Exploring a minibinder interface on a bacterial nucleotidyltransferase

The target is a bacterial nucleotidyltransferase, or possibly one domain of it. The site is a mostly helical surface near its N-terminus, rich in lysine and arginine, with some acidic and hydrophobic side chains among them.

Target sequence: MTKLEALKKQYKKALLRFEEILAEEKNDIVRDSAIKRFEFTFDLSWKLIKAFLEEEKGIKCVSPKECFRQAYRQGIIGYDDFWLKMADWRNETVHTYGEKFADTFYEKLPAAIERFKLLKKKLLDNAGR

The starting binder was an 88-residue helical miniprotein: DEAAEFIDEALEEFDDLFDRAVRILAKRAAGGDGKDLREAFMALMDLFYRAFRAVLDLFDDDDDDDDDDDEEAFREAARRLAELLEAV

The two are predicted to dock like this:
Amino acid sequence: MTKLEALKKQYKKALLRFEEILAEEKNDIVRDSAIKRFEFTFDLSWKLIKAFLEEEKGIKCVSPKECFRQAYRQGIIGYDDFWLKMADWRNETVHTYGEKFADTFYEKLPAAIERFKLLKKKLLDNAGR
Amino acid sequence: DEAAEFIDEALEEFDDLFDRAVRILAKRAAGGDGKDLREAFMALMDLFYRAFRAVLDLFDDDDDDDDDDDEEAFREAARRLAELLEAV
């Protein structure tokens, strides 16, 4: 399998697992697990975009925000500051955070899933349209 | 591509270990170990995150022996995590 094929496969699975955990009844473990699933899915999303841009467009990007901006320019994602906000949130979750931050961020996860699903539809369901 | 297949397999092992860790710790949380269990869970999740990132970084760096070292480091971390989960 190629790098792009592996990233597509793993992104699809990571998003499925993220959806599954977010559908469970909330408790502290479910909440913290869901935040970690966001982190995994987010990291895969920009790596997938990076690999797609390199292989299909000949474009290089080396950071999440750079890759999201290039993805917008290339029509892969719509104009949407939320992708850049997710990058900021991802940087916050790699540090120790309290239960208040975790509860607040948990409420944002459905909106994150919506963006990850749009990306999946664009790159995986349409075979790189 | 051998690197892509290793990364795919490593992320499958990672997902399995993560799911097992969540299930074990959720069962123990039902046993009433609240705050202390969350701290242990978050420390374990940080270890999983570090292993996950090491594997993902293999996609970005295709030059030389650093990639081979990252593969071994990930496999060792996954083995240690599995052993820790079995002991709990």

All structures and binding changes here came from a computational model, and none was observed in an experiment. Each step was built on and compared with the parent, meaning the best design up to that point. Substitutions always refer to the binder.

The first step combined D1F, R38E and F59R, and this binder was predicted to underperform the parent by a wide margin. Originally, D1 made a backbone hydrogen bond with target M1, R38 formed a salt bridge with target D32, and F59 lay against target K3, A6 and L7. The variant could not be placed reliably, so its contacts are unknown. An acid near target D32 and an arginine near target K3 could both be repulsive, but their effects cannot be separated.

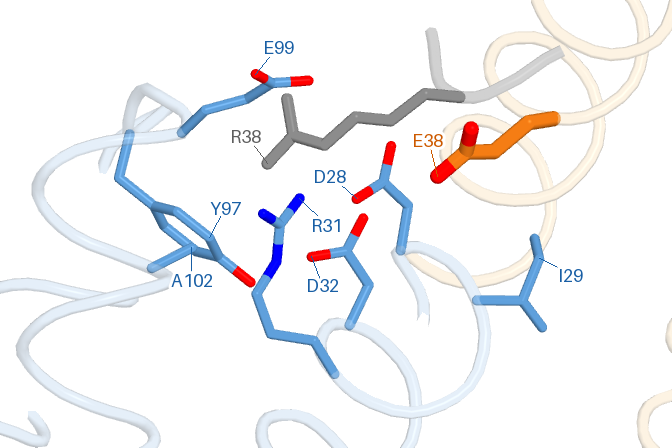
R38E near target R31, D32 and E99, with the old side chain in gray, the new one in orange and target residues in blue. The close-ups each come from a single predicted structure, whose polar contacts are dashed; a bond that most other predictions lack is treated as absent in the text.

Next came D1Q, A26D and R38D, flagged for a possible affinity loss. Q1 only grazed target M1. In the first helix, D26 gained a hydrogen bond to target N27 but sat near the acidic target E24. In the second, D38 replaced the salt bridge to target D32 with a like-charge pairing. Repulsion plausibly contributed, and the parent was kept.

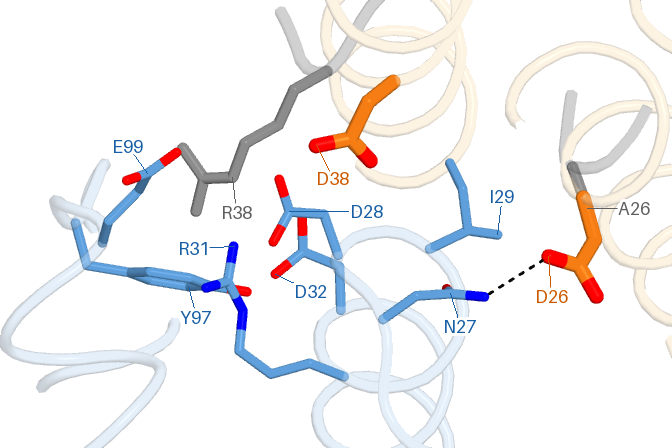
R38D and A26D with target N27, D28, I29 and D32.

Step 3 examined F59I alone, which enhanced predicted binding. Near the end of the second helix, the phenylalanine had touched target K3, A6 and L7. Isoleucine kept L7 and reached target K47, while binder A4 and I7 settled against target K3. A smaller hydrophobic side chain may have let the helices seat more comfortably. This became the parent.

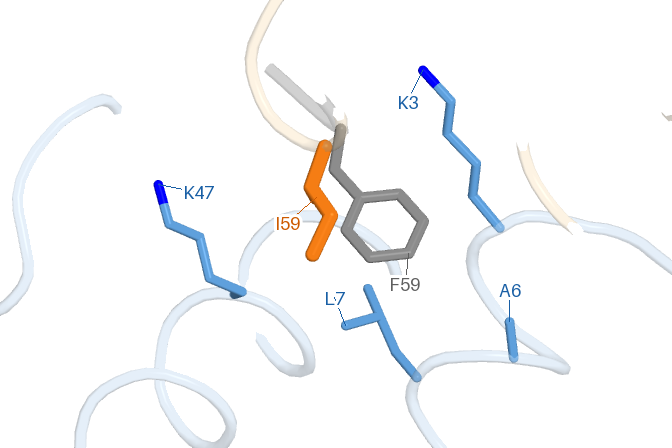
F59I among target K3, A6, L7 and K47.

With D8S and E12Y in place, the binder fell far below the parent in predicted binding. Both first-helix acids had hydrogen bonded to target Q10, with D8 also pairing with target K9 and E12 with target K13. No trustworthy pose emerged for the variant. Removing both charges from this basic patch probably cost an important anchor.

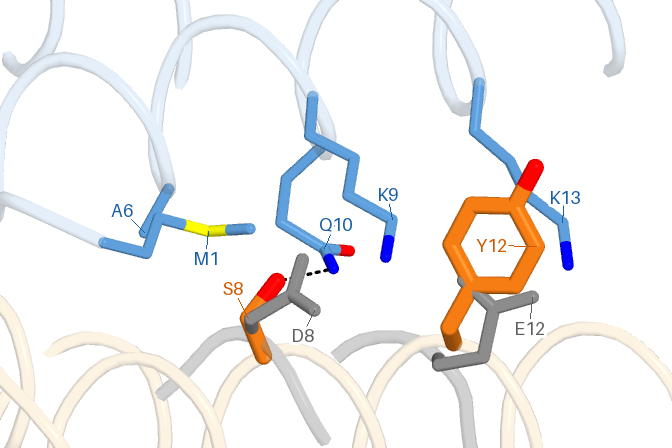
D8S and E12Y facing target K9, Q10 and K13.

Binding-wise, the A26S variant was essentially unchanged in the model. Alanine and serine alike only brushed target I29, so the added hydroxyl apparently found nothing to do. It was not retained.

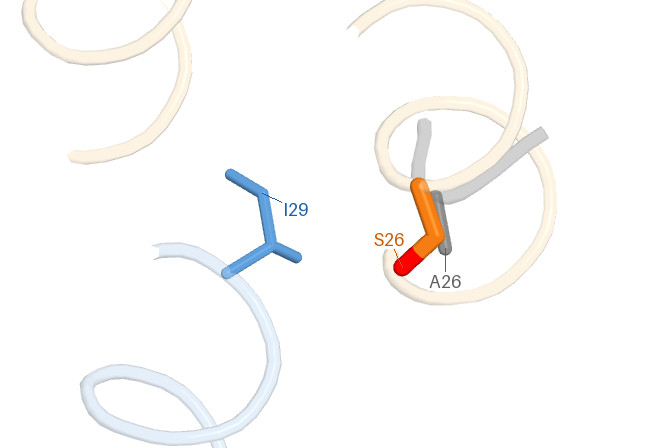
A26S beside target I29.

The binder with V22H and A29F was predicted to outbind the parent by a large margin. V22 had touched only target S33. Histidine spread across target I21, E24, I29, V30 and S33, hydrogen bonding to E24 and S33. Farther along the first helix, F29 covered target N27, D28 and I29, where alanine had hardly reached I29. Both rings seem to have filled underused space, with histidine also suiting the polar groups there. The pair was carried forward.

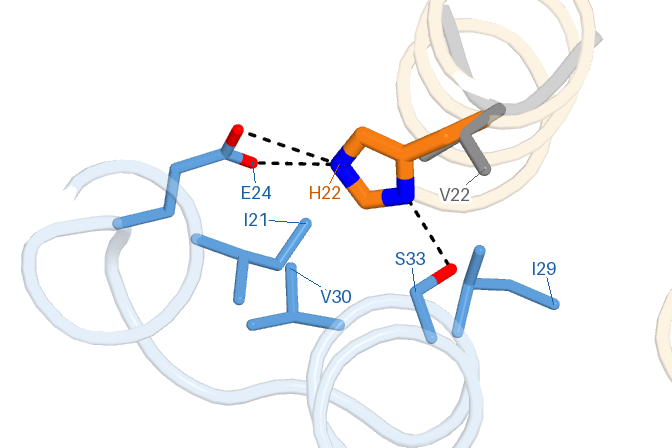
V22H with target I21, E24, I29, V30 and S33.

Step 7, A4I with D60E, drew a flag for a possible large affinity loss. A4 had nestled against target M1 and T2. Isoleucine contacted M1 and K3 instead, and the backbone hydrogen bond from binder D1 to target M1 disappeared. E60 preserved the salt bridge to target K47, although binder L56 and I59 lost touch with that lysine. The larger side chains may have shifted this end of the interface, and neither was kept.

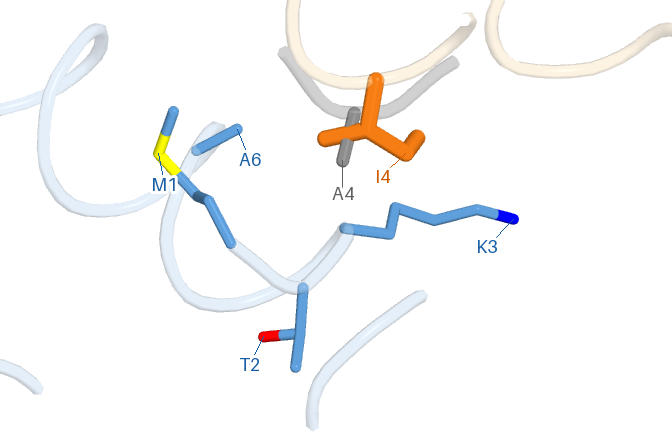
A4I near target M1, T2, K3 and A6.

A4I was then examined with E12D, and computed binding was sharply diminished. I4 again traded target T2 for K3, and binder I59 again lost target K47. D12 looked well matched, forming salt bridges with target K9 and K13. The recurring shift suggested crowding at position 4, though it did not prove it.

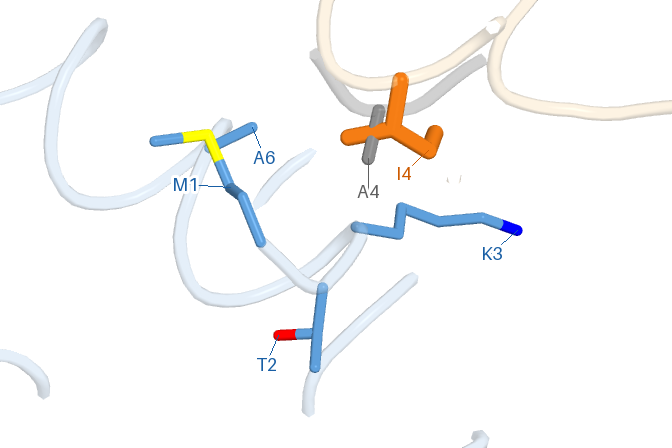
A4I against the target's N-terminal M1, T2, K3 and A6.

With R38Q and L56F in the second helix, the binder was expected to underperform the parent badly. In this parent R38 paired with target E99. Glutamine gave that up for a hydrogen bond to target D32 and contact with target D28 and I29. F56 kept leucine's contacts with target D43 and K47 and added target L44, which binder F52 lost. The lost charge or the added bulk could have been responsible.

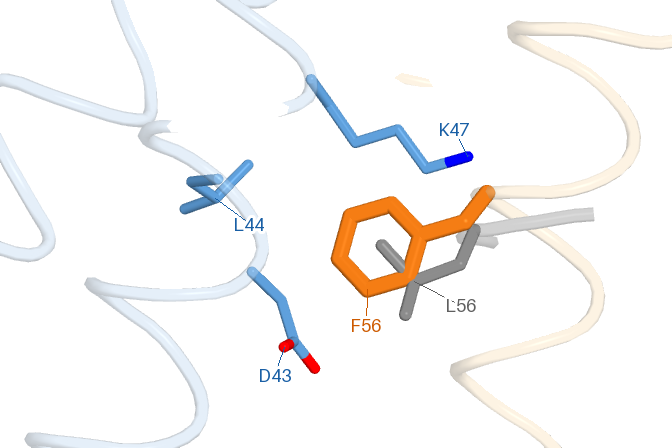
L56F next to target D43, L44 and K47.

Step 10 brought together E12D, A30N and D67R, and predicted binding improved. D12 kept glutamate's hydrogen bond to target Q10 and salt bridge to target K13, and added a bridge to target K9. N30 just skimmed target N27, while R67 in the third helix had no lasting contact. Binder D60 also picked up target K50. D12 offers the most visible explanation, but the gain belongs to the set, which became the new parent. Its presence here also made A4I the likelier culprit in step 8.

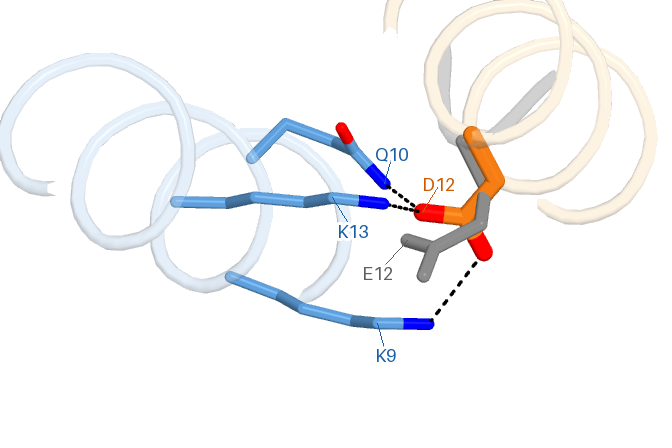
E12D with target K9, Q10 and K13.

The binder with D19N and M45H roughly matched the parent in the prediction. N19 exchanged a salt bridge with target R17 for a hydrogen bond to target R37, and H45 rested on target K36 as methionine had. These looked like even trades, and the parent stayed.

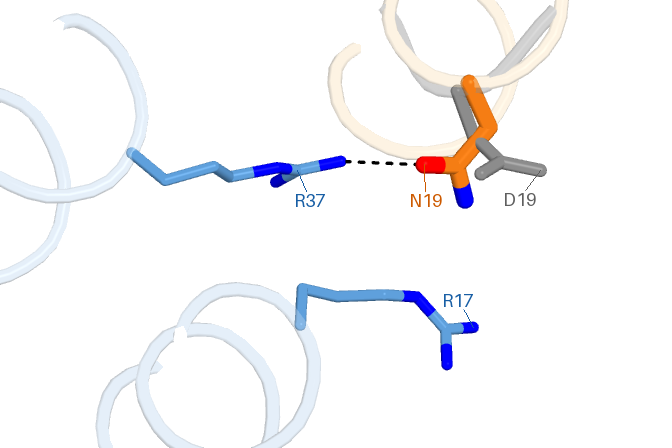
D19N near target R17 and R37.

E5D with F48I was flagged for a possible steep drop in affinity. D5 kept the hydrogen bond to the backbone of target M1 but lost glutamate's packing against it. F48 had no persistent target contact, and I48 scarcely reached target F40. Binder D60 also lost target K50. Such modest changes hardly explain the result, though F48 might have supported the binder's own fold.

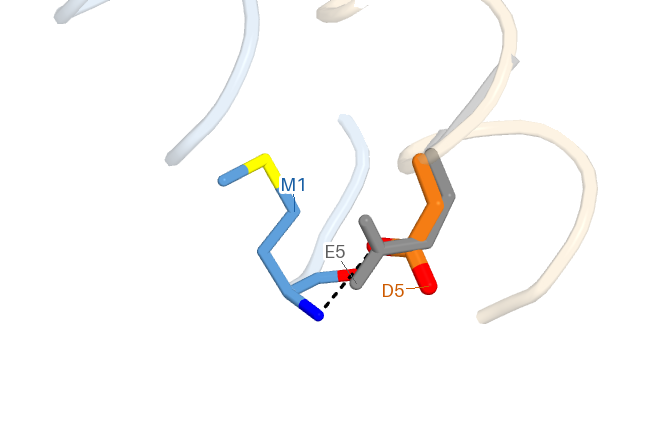
E5D beside target M1.

Step 13 examined E13R with D60E, which diminished modelled binding. Binder position 13 made no stable contact with either side chain. D60 had formed salt bridges with both target K47 and K50, whereas E60 bridged to K47 and merely touched K50. Binder I59 lost target K47 too. The longer acid may fit these lysines less well, and added positive charge may not suit such a basic surface.

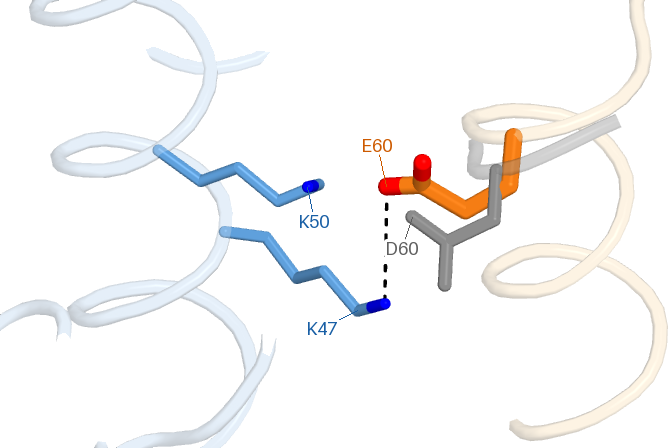
D60E with target K47 and K50.

With H22T alone, the binder was predicted to underperform the parent. Threonine kept the hydrogen bond and contact with target S33 but lost target I21, E24, I29 and V30. This isolated the value of histidine, whose reach probably explains why it did better than a short, branched side chain. H22 stayed.

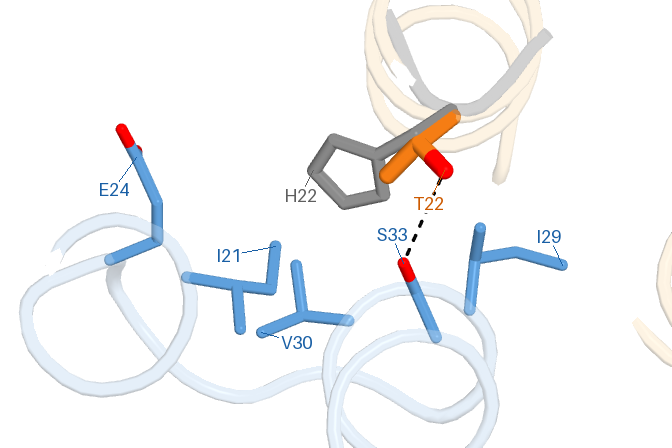
H22T among target I21, E24, I29, V30 and S33.

The F18I variant was severely impaired in computed binding. From the middle of the first helix, F18 had spanned target S33, K36, R37 and F40. Isoleucine reached only R37 and F40, and binder D12 and D15 lost salt bridges to target K9 and K13, respectively. A flat ring can lie along the aliphatic stems of lysine and arginine, and here it may also have held the helix in position.

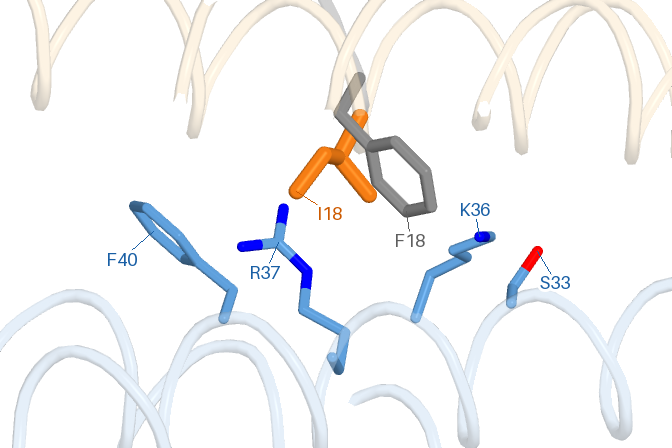
F18I against target S33, K36, R37 and F40.

The binder with F14L and D19R was expected to bind about as well as the parent. L14 no longer touched target F40, and R19 lay against target R17, placing like charges where there had been a salt bridge. The contacts would have suggested a loss, so these positions may contribute little. Neither substitution was adopted.

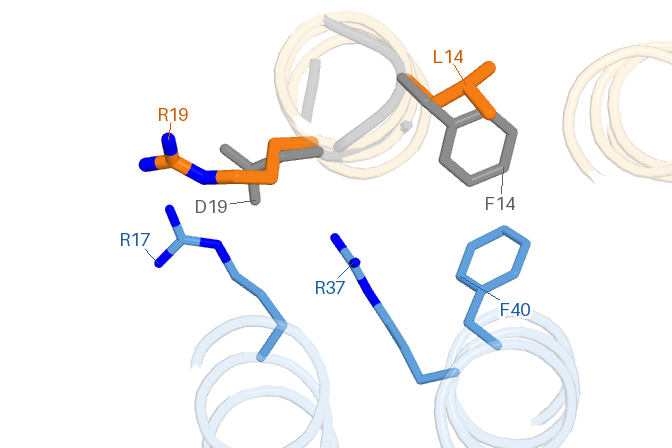
D19R and F14L with target R17, R37 and F40.

Step 17 combined A4I, E5D and F48I and was flagged for a possible affinity loss. I4 once more exchanged target T2 for K3, D5 kept only its hydrogen bond to target M1, and I48 stayed clear of the target. Binder F14 lost target F40, and binder D15 lost its bridge to target K13. The drop was smaller than with E5D and F48I alone, so the effects did not simply add.

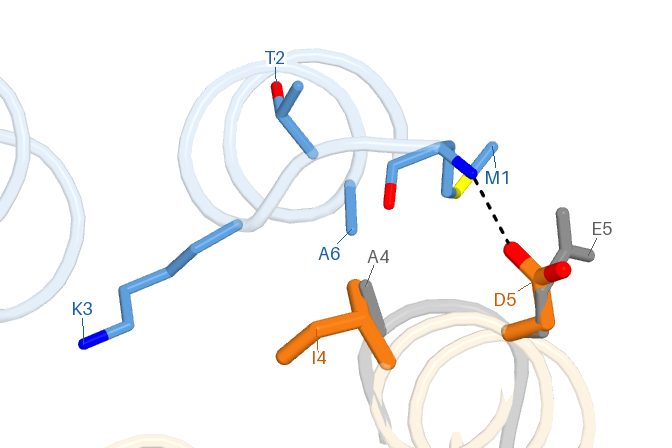
A4I and E5D near target M1, T2, K3 and A6.

F18W was examined together with L37M, and predicted binding was reduced. Tryptophan touched the same target residues as phenylalanine, but binder H22 lost its packing against target E24, I29 and V30. M37 gave up leucine's faint contact with target I29. The larger ring may have nudged H22 out of place, although L37M cannot be excluded.

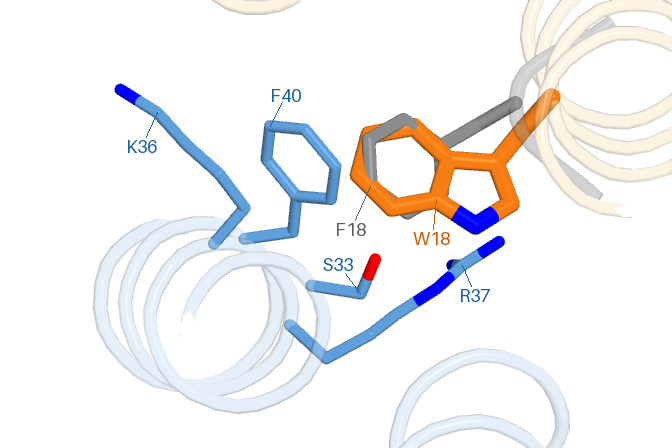
F18W with target S33, K36, R37 and F40.

With only E5D in place, the binder about matched the parent in the model and did not replace it. Aspartate held the hydrogen bond to the backbone of target M1, and the lost packing seemed to matter little. That pointed to F48I, alone or in combination, as the likely problem in step 12.

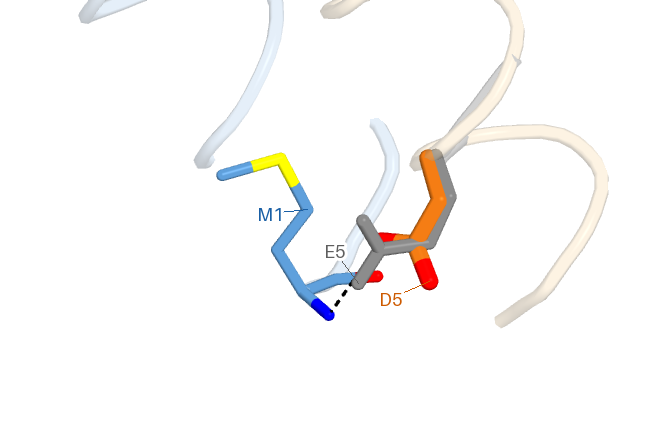
E5D next to target M1.

The best design was therefore the one from step 10, carrying E12D, V22H, A29F, A30N, F59I and D67R. It had a confidently modelled interface and was predicted to bind far better than the start.

Final sequence: DEAAEFIDEALDEFDDLFDRAHRILAKRFNGGDGKDLREAFMALMDLFYRAFRAVLDLIDDDDDDDRDDDEEAFREAARRLAELLEAV

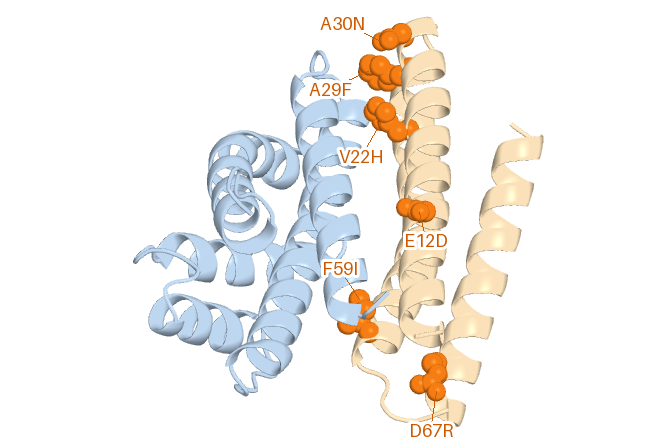
The whole final complex, with the target in pale blue, the binder in pale orange and side chains that differ from the start as orange spheres.

For this target, the predictions favor an acidic first helix, with binder D8, D12 and D15 facing target K9, Q10, K13 and R17. The clearest single-position preferences are phenylalanine at 18 over target K36, R37 and F40, histidine at 22 reaching target E24 and S33, and isoleucine at 59 beside target L7 and K47. Evidence from combined substitutions also supports F29 over target N27 to I29, R38 near target D32 and E99, and D60 between target K47 and K50.

Binder positions 14, 19 and 45 appear more forgiving, and 5 and 26 accept conservative swaps. The predictions argue against stripping the acids from 8 and 12, shrinking 18 or 22, and, less certainly, adding bulk at 4, 18 or 56 or replacing R38 or F48.